Side-chain recognition between an antibody Fv and 2-phospho-L-lactate guanylyltransferase

The target, 2-phospho-L-lactate guanylyltransferase from Actinomycetes: MQGTVYTFETDSREGVVLLDDGSPVPFDAAAFDAGGMRFLRPGQRVRMTLDPAGGRVVLVTLHTLPDPLR

The starting Fv, comprising heavy-chain (HC) and light-chain (LC) variable domains: VH: QVQLQQSGPRLVRPSQTLSLTCAISGDSISSSKVEWSWIRQSPSRGLEWLGRTFYHGRWDDDYAVSVKSRITVNPDTSRNQFTLQLNSVTPEDTALYYCARDNIRTPELLTGLPYWGQGTLVTVSS VL: QSALTQPASVSGSPGQSITISCTGTSSDIGHQVFVSWYQQHPDKAPKVLLYEVSKRPSGVSSRFSGSKSGNTASLTISGLQAEDQADYHCSSYDSDANVVFGGGTKLTVL

Structure prediction before any mutation:
């Protein structure tokens, strides 16, 4: 699913993504680190992958980048 | 409260370097919560963002493509200020120059550009 | 360069409502949350009127409102007053997170 970065804290590597409907979706350092980015900027378009249970974000990266695994 | 005070020469000859300073009071240039930008305004181009410097565990900068080859924005932490250097100026660089604080990184603050310097009209002419 | 397009000028009479448009792309307006509007009186620095499309800072009149539909953001000024005569600029961020501005709109209060 896709959204726009609303916040990103460089020290903790955590943040919030807003979906197109305005819903906030938090992500943690593990999800960010899985995406291979040095940092995220507010306003960037990103995509997210949820865990199989659908409750937690496990990947955040630029919407144009391929998944790190197929 | 937060204030941005600009200084620098108002007349610069073609081919020389335009240098402006923005002194910050009521905040720290090293705050990881904000970013520090230079913007100029002319009748032909309107408002034009030039670049920024910011601290996020280290110092980084970003520059507009139109000036990227000629611009440097530098923080000066000892004086709590930041500078614009624009090399090899031409009359097309004649503009009213502003510094501004960008709150984009901190949603608890008013995001966008709530703090601007007074502006400095710089004329590039022989 | 992502050009945000604004009308060059608009006019209205005291008490009327006017709307200023700001049109861009899906990346700088359509999907962007950080759309701002600035009011600029002669010989003054721009002053933020709205941020995040529709949020008003403390001290800004509720006569100023903002919205976005598709790739167009809109500033609406209701109950037009003489002091509203100014230049108005929209702003956003492009796909590289660089700040972009519209060309500006001169509002004349008749």
């Amino acid at each position: 699913m896709q959204g726009t970065v609303y916040t990103f804290e460089t020290d903790s590597r955590e943040g919030v993504v807003l979906l197109d409907d305005g819903s906030p979706v938090p992500f943690d350092a593990a999800a960010f680190d899985a995406g291979g980015m040095r940092f995220l900027r507010p306003g960037q378009r990103v995509r997210m992958t949820l865990d199989p249970a659908g409750g937690r974000v496990v990947l955040v990266t630029l919407h144009t980048l391929p998944d790190p695994l197929r | 409260q937060v204030q941005l005070q600009q200084s620098g020469p108002r007349l610069v000859r073609p081919s020389q370097t335009l240098s402006l300073t923005c002194a910050i009071s009521g905040d720290s240039i090293s705050s990881s919560k904000v970013e520090w930008s230079w913007i100029r305004q002319s009748p032909s181009r309107g408002l034009e963002w030039l670049g920024r410097t910011f601290y996020h565990g280290r110092w980084d900068d970003d520059y507009a493509v139109s000036v990227k080859s000629r611009i440097t924005v530098n923080p000066d932490t000892s004086r709590n200020q930041f500078t614009l250097q624009l090399n090899s100026v031409t009359p097309e660089d004649t503009a009213l120059y502003y510094c501004a604080r960008d709150n984009i990184r901190t949603p608890e603050l008013l995001t966008g550009l709530p703090y601007w310097g007074q502006g400095t009209l710089v004329t590039v002419s022989s | 360069q992502s050009a945000l397009t604004q009308p060059a000028s608009v006019s209205g009479s005291p008490g009327q409502s006017i709307t200023i448009s700001c049109t861009g792309t899906s990346s700088d307006i359509g999907h962007q949350v950080f759309v701002s509007w600035y009011q600029q009186h002669p010989d003054k620095a721009p002053k933020v009127l709205l941020y995040e499309v529709s949020k008003r800072p403390s001290g800004v009149s509720s006569r100023f409102s903002g919205s976005k539909s598709g790739n167009t953001a809109s500033l609406t000024i209701s109950g037009l007053q003489a002091e509203d005569q100014a230049d108005y600029h929209c702003s956003s961020y492009d796909s590289d997170a660089n700040v972009v501005f519209g060309g500006g709109t001169k509002l004349t209060v008749l």

Residues are numbered sequentially along each chain, rather than by an antibody convention. All structures and outcomes here come from a predictive model, and real binding may differ.

The site on the target combines strand residues, including T4, Y6, L18, G43 and R45, with a loop carrying R38, F39, R41 and P42. In the starting design the HC faces mainly the loop, where HC E35 and HC D60 form salt bridges with target R41 and R38, respectively. The LC lies across the strands, with CDR-L1 reaching target T4, Y6, L18, G43 and R45, and CDR-L2 also meeting Y6. Each variant is made from, and compared with, the best design up to that point, called the working design.

1. LC S95D, in CDR-L3, gives a predicted gain. The serine has no consistent contact with the target, whereas the aspartate rests against target R45 and H63 and forms a main-chain hydrogen bond with the backbone of R45. An acidic group is a reasonable neighbor for arginine, but no salt bridge appears, and the new bond does not use the carboxylate. The benefit may therefore come from seating this part of the loop against the strand. The mutation enters the working design.

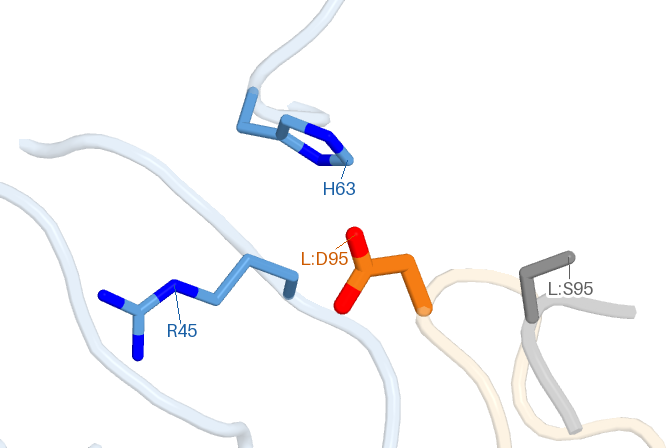
LC S95D, with the old side chain in gray, the new one in orange, and target R45 and H63 in blue. Each close-up shows one of several predicted models, with close polar atoms joined by dashes; the text follows the consensus of the predictions, so the two can differ.

2. With HC T111R, in CDR-H3, the modelled interface improves. Threonine makes no lasting contact here, while arginine lies against target Y6 and hydrogen-bonds to its backbone. Reach is a plausible explanation, since arginine carries its hydrogen-bond donors at the end of a long, flexible chain. Elsewhere, LC V33 gains contact with target Y6, and the salt bridge between HC D60 and target R38 is lost. The mutation is carried forward alongside LC S95D.

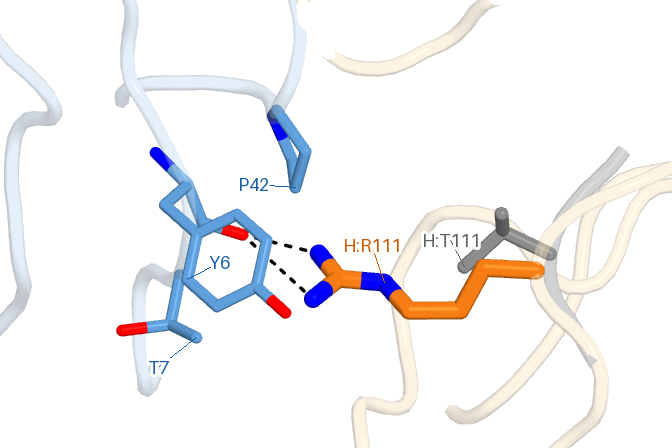
HC T111R beside target Y6, T7 and P42.

3. LC H31G, in CDR-L1, is strongly disfavored by the calculation. The histidine makes a backbone hydrogen bond to target T4 and leans against target R45. Glycine keeps the bond to T4 and adds a backbone bond to R45, but it has no side chain to cover the arginine, and LC V33 loses touch with target Y6. The added bond apparently cannot make up for the missing ring, and the flexibility of glycine may also loosen the loop. Histidine is retained.

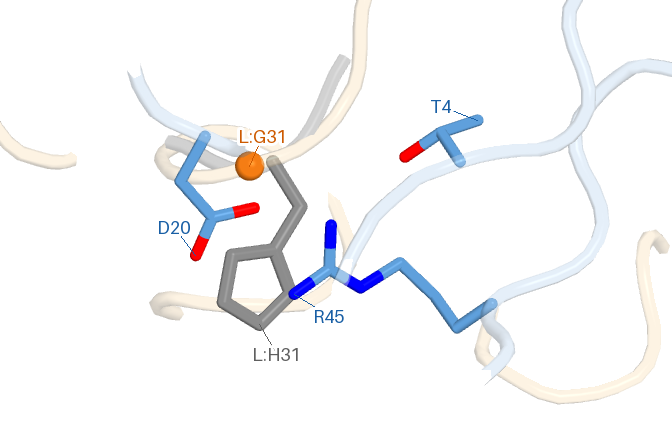
LC H31G with target T4, D20 and R45.

4. LC E52F, in CDR-L2, brings a large predicted loss. The glutamate both touches target Y6 and hydrogen-bonds to it. Phenylalanine could in principle stack with a tyrosine, but its side chain cannot replace that bond. The model fails to place the new residue reliably, so the loss of a polar partner for Y6 is only a tentative explanation. The working design is unchanged.

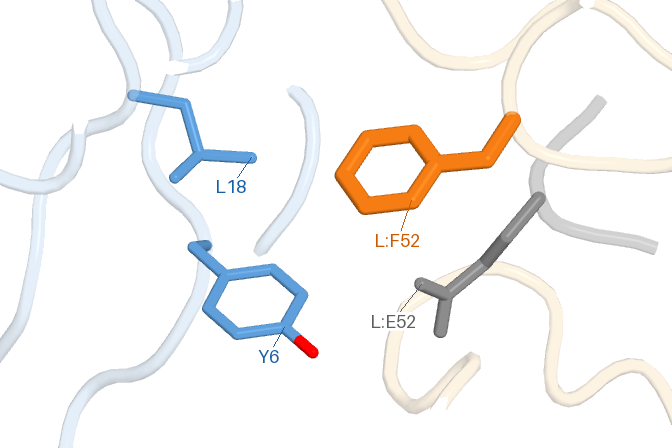
LC E52F near target Y6 and L18.

5. The CDR-L1 variant LC Q32N scores far below the working design. Glutamine hydrogen-bonds to the backbone of target G43, whereas asparagine, with the same amide on a chain one methylene shorter, only grazes that residue. LC A97 also loses its contact with G43, although LC H31 gains one with target D20. A backbone group in a strand has little freedom to move toward a shorter partner, which may explain why so conservative a mutation costs so much. Glutamine stays.

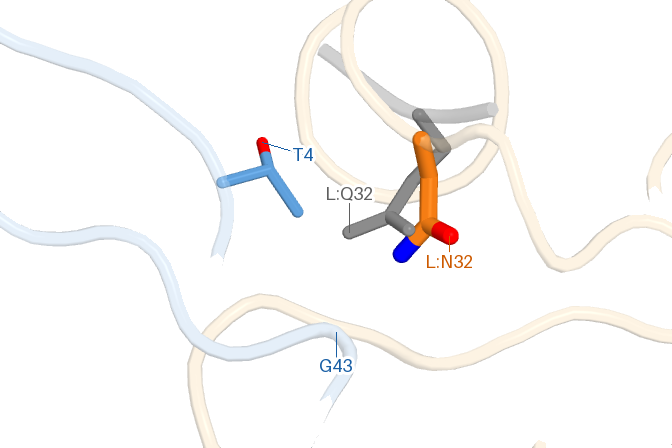
LC Q32N alongside target T4 and G43.

6. LC H31L is computed to be unfavorable. Leucine preserves the backbone hydrogen bond to target T4 and contacts both D20 and R45 of the target. The losses lie nearby: LC D95 gives up its backbone bond and its packing with R45, and LC V33 parts from target Y6. Taken with the glycine variant, this suggests that aliphatic bulk replaces histidine only in part, and that the flat, polar ring better supports the surrounding contacts. The mutation is set aside.

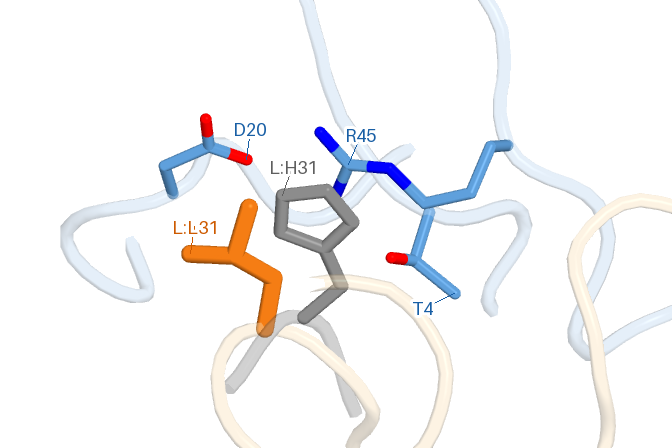
LC H31L shown with target T4, D20 and R45.

7. LC V33F, in CDR-L1, scores about level with the working design. Valine sits against target Y6 and L18. Phenylalanine keeps L18 but exchanges Y6 for target D20 and G22, while a salt bridge appears between HC D102 and target R41. The position seems able to hold either hydrophobic side chain, with the new contacts roughly offsetting the one given up. The working design keeps valine.

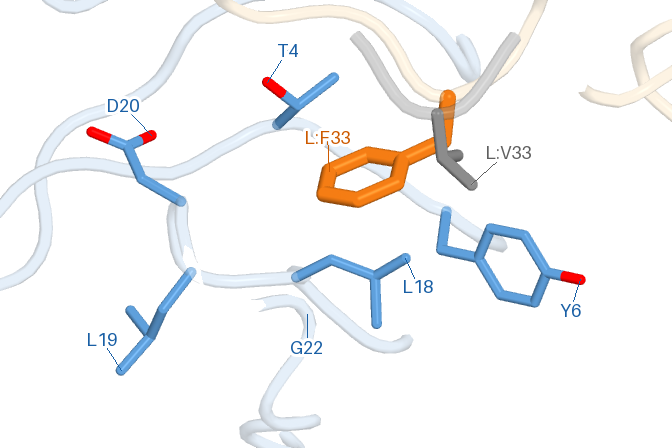
LC V33F among target T4, Y6, L18, L19, D20 and G22.

8. With LC F34L, also in CDR-L1, the modelled interface deteriorates sharply. The phenyl ring spans target Y6, P42 and G43, a surface of ring and backbone atoms well suited to a broad, flat partner. Leucine makes only glancing contact with Y6 and G43. LC A97 also loses a backbone hydrogen bond to target R41, although HC D62 gains a salt bridge to that arginine. Hydrophobic character alone appears insufficient without the size and shape of the ring, and phenylalanine is retained.

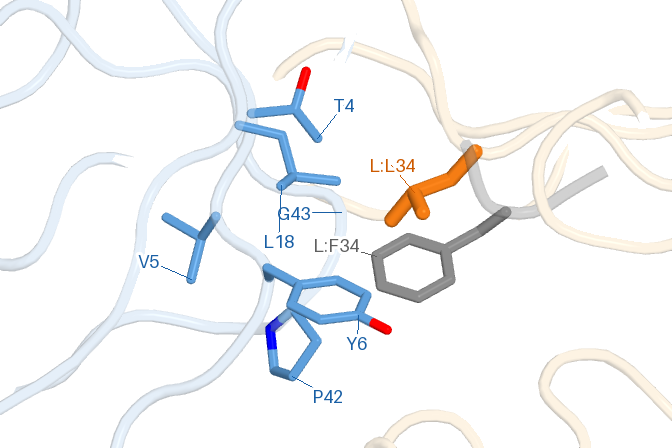
LC F34L with target T4, V5, Y6, L18, P42 and G43.

9. HC R58E, in CDR-H2, is computed to be essentially neutral. The original arginine places a positive charge close to target R38. Glutamate turns that pairing into a salt bridge, and HC D60 recovers its own bridge to R38. These contacts would suggest a gain and do not explain the result. One possibility is that ion pairs here repay little more than the cost of displacing water from the charges. The mutation is not adopted.

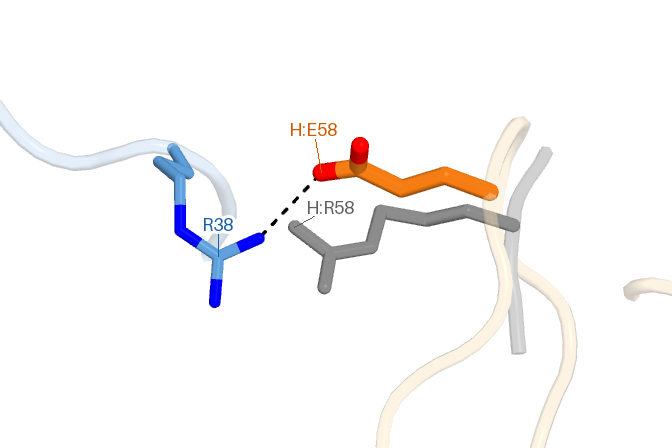
HC R58E next to target R38.

10. HC F54W, in CDR-H2, produces no appreciable predicted change. Phenylalanine contacts target F39, and the larger indole extends that contact to target T10. HC R105 also gains a hydrogen bond to the backbone of target L40 and comes to lie against target R41, bringing like charges together. These effects may offset one another, but the added contact yields no clear advantage. Phenylalanine remains in the working design.

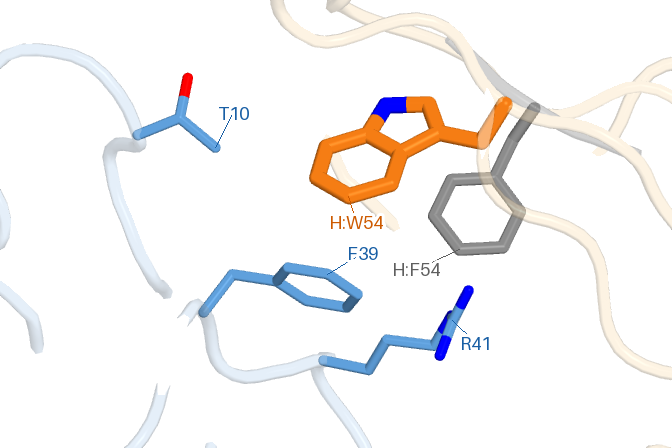
HC F54W beside target T10, F39 and R41.

11. The calculation strongly disfavors LC Q32W. The glutamine's hydrogen bond to the backbone of target G43 disappears, and tryptophan finds no stable contact in its place. A shorter amide and a bulky aromatic have thus both lost the same bond at a large predicted cost. The likely requirement is a polar group delivered at a particular distance and angle, and glutamine is again kept.

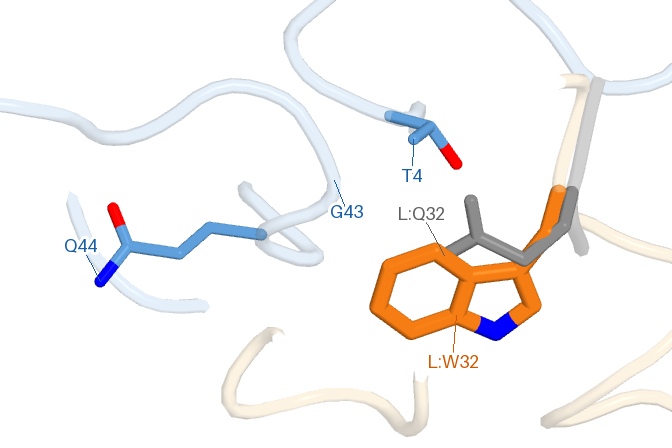
LC Q32W near target T4, G43 and Q44.

12. HC E35D, in CDR-H1, scores above the working design. Both acids form a salt bridge with target R41, so the visible differences lie around that pair. HC F54 and HC R105 now press against R41, the latter despite its like charge, while LC A97 loses its backbone hydrogen bond to it. The shorter acid may let the target arginine settle more snugly among the HC side chains. The mutation joins LC S95D and HC T111R in the working design.

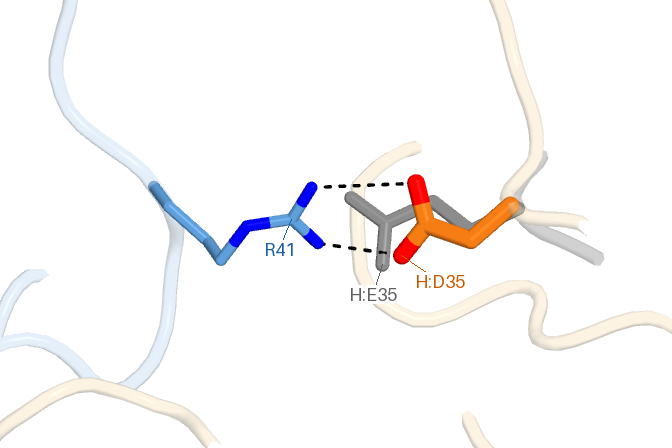
HC E35D with target R41.

13. A large predicted loss follows HC R111W. Arginine hydrogen-bonds to the backbone of target Y6, whereas tryptophan, like the original threonine, makes no persistent contact with the target. HC R105 also ceases to rest against target R41. Size alone therefore seems not to account for the advantage of arginine, which more likely lies in a flexible chain able to bring a donor to the backbone. Arginine is kept.

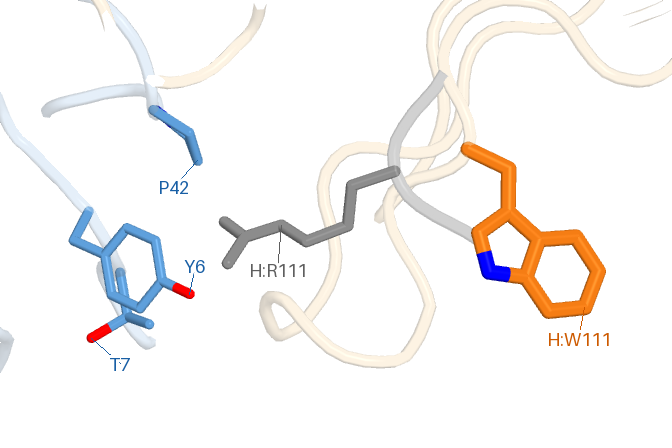
HC R111W alongside target Y6, T7 and P42.

14. HC R105G, in CDR-H3, is computed to be unfavorable. The arginine lies against target R41, while glycine only brushes target P42. Removing a positive charge from beside R41 might be expected to help, but arginines can associate through their flat guanidinium groups and aliphatic stems, especially with acids nearby. The lost packing, perhaps together with greater loop flexibility, appears to outweigh any relief of repulsion. The working design stands.

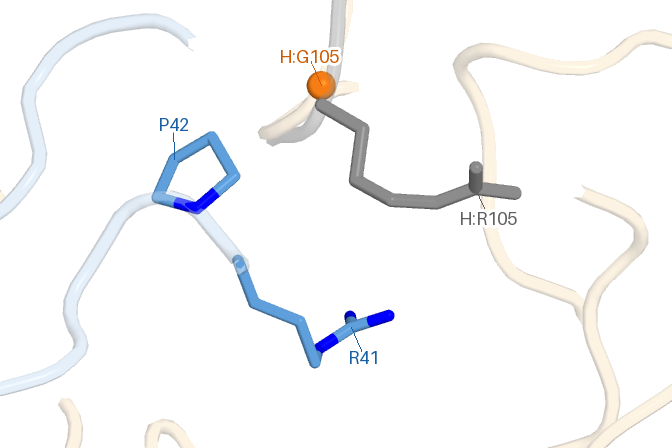
HC R105G beside target R41 and P42.

15. LC K55M, in CDR-L2, scores below the working design. Lysine makes only marginal contact with target Y6, and methionine has no regular contact at all. So small a difference does not explain the loss, although an indirect effect of removing the charge is possible. Lysine is retained.

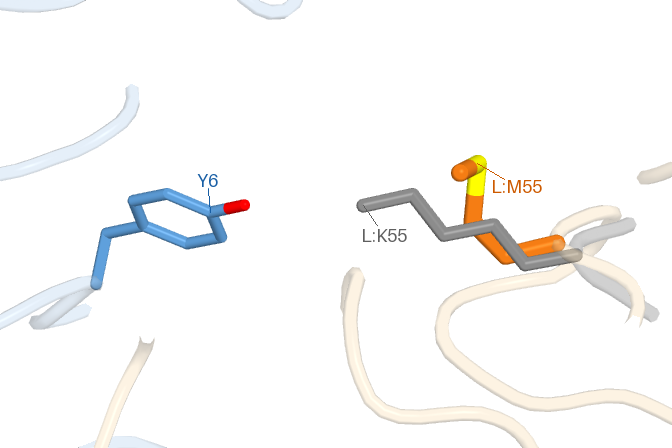
LC K55M near target Y6.

The best design of the series carries LC S95D, HC T111R and HC E35D. It scores far above the starting design, and its interface is predicted with confidence.

Its sequence: VH: QVQLQQSGPRLVRPSQTLSLTCAISGDSISSSKVDWSWIRQSPSRGLEWLGRTFYHGRWDDDYAVSVKSRITVNPDTSRNQFTLQLNSVTPEDTALYYCARDNIRTPELLRGLPYWGQGTLVTVSS VL: QSALTQPASVSGSPGQSITISCTGTSSDIGHQVFVSWYQQHPDKAPKVLLYEVSKRPSGVSSRFSGSKSGNTASLTISGLQAEDQADYHCSSYDDDANVVFGGGTKLTVL

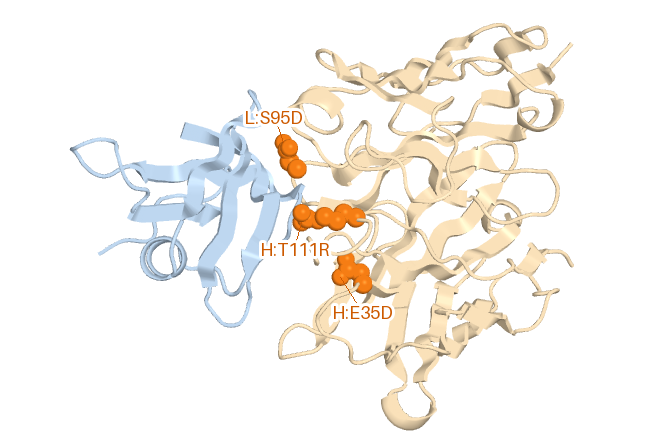
The whole final complex, with the target in pale blue, the Fv in pale orange, and the side chains changed by LC S95D, HC T111R and HC E35D as orange spheres.

On the strands of this target, the predictions favor a binder that reaches the backbone with well-placed hydrogen bonds. Glutamine at LC 32 serves target G43, arginine at HC 111 serves target Y6, and aspartate at LC 95 pairs through its own main chain with target R45. Around these, the preferred side chains are histidine at LC 31 against R45, phenylalanine at LC 34 across Y6, P42 and G43, and glutamate at LC 52 as a polar partner for Y6. Lysine is preferred to methionine at LC 55, for reasons that remain unclear.

On the loop, the predictions favor enclosing target R41, with the short acid aspartate at HC 35 and the long side chain of arginine at HC 105. Larger rings at LC 33 or HC 54, and a charge at HC 58 complementary to target R38, are tolerated without computed benefit. The changes to avoid, by these predictions, are glycine in place of a packing side chain, leucine in place of the CDR-L1 rings, a shorter amide at LC 32, and a bulky aromatic where a polar side chain already makes a hydrogen bond.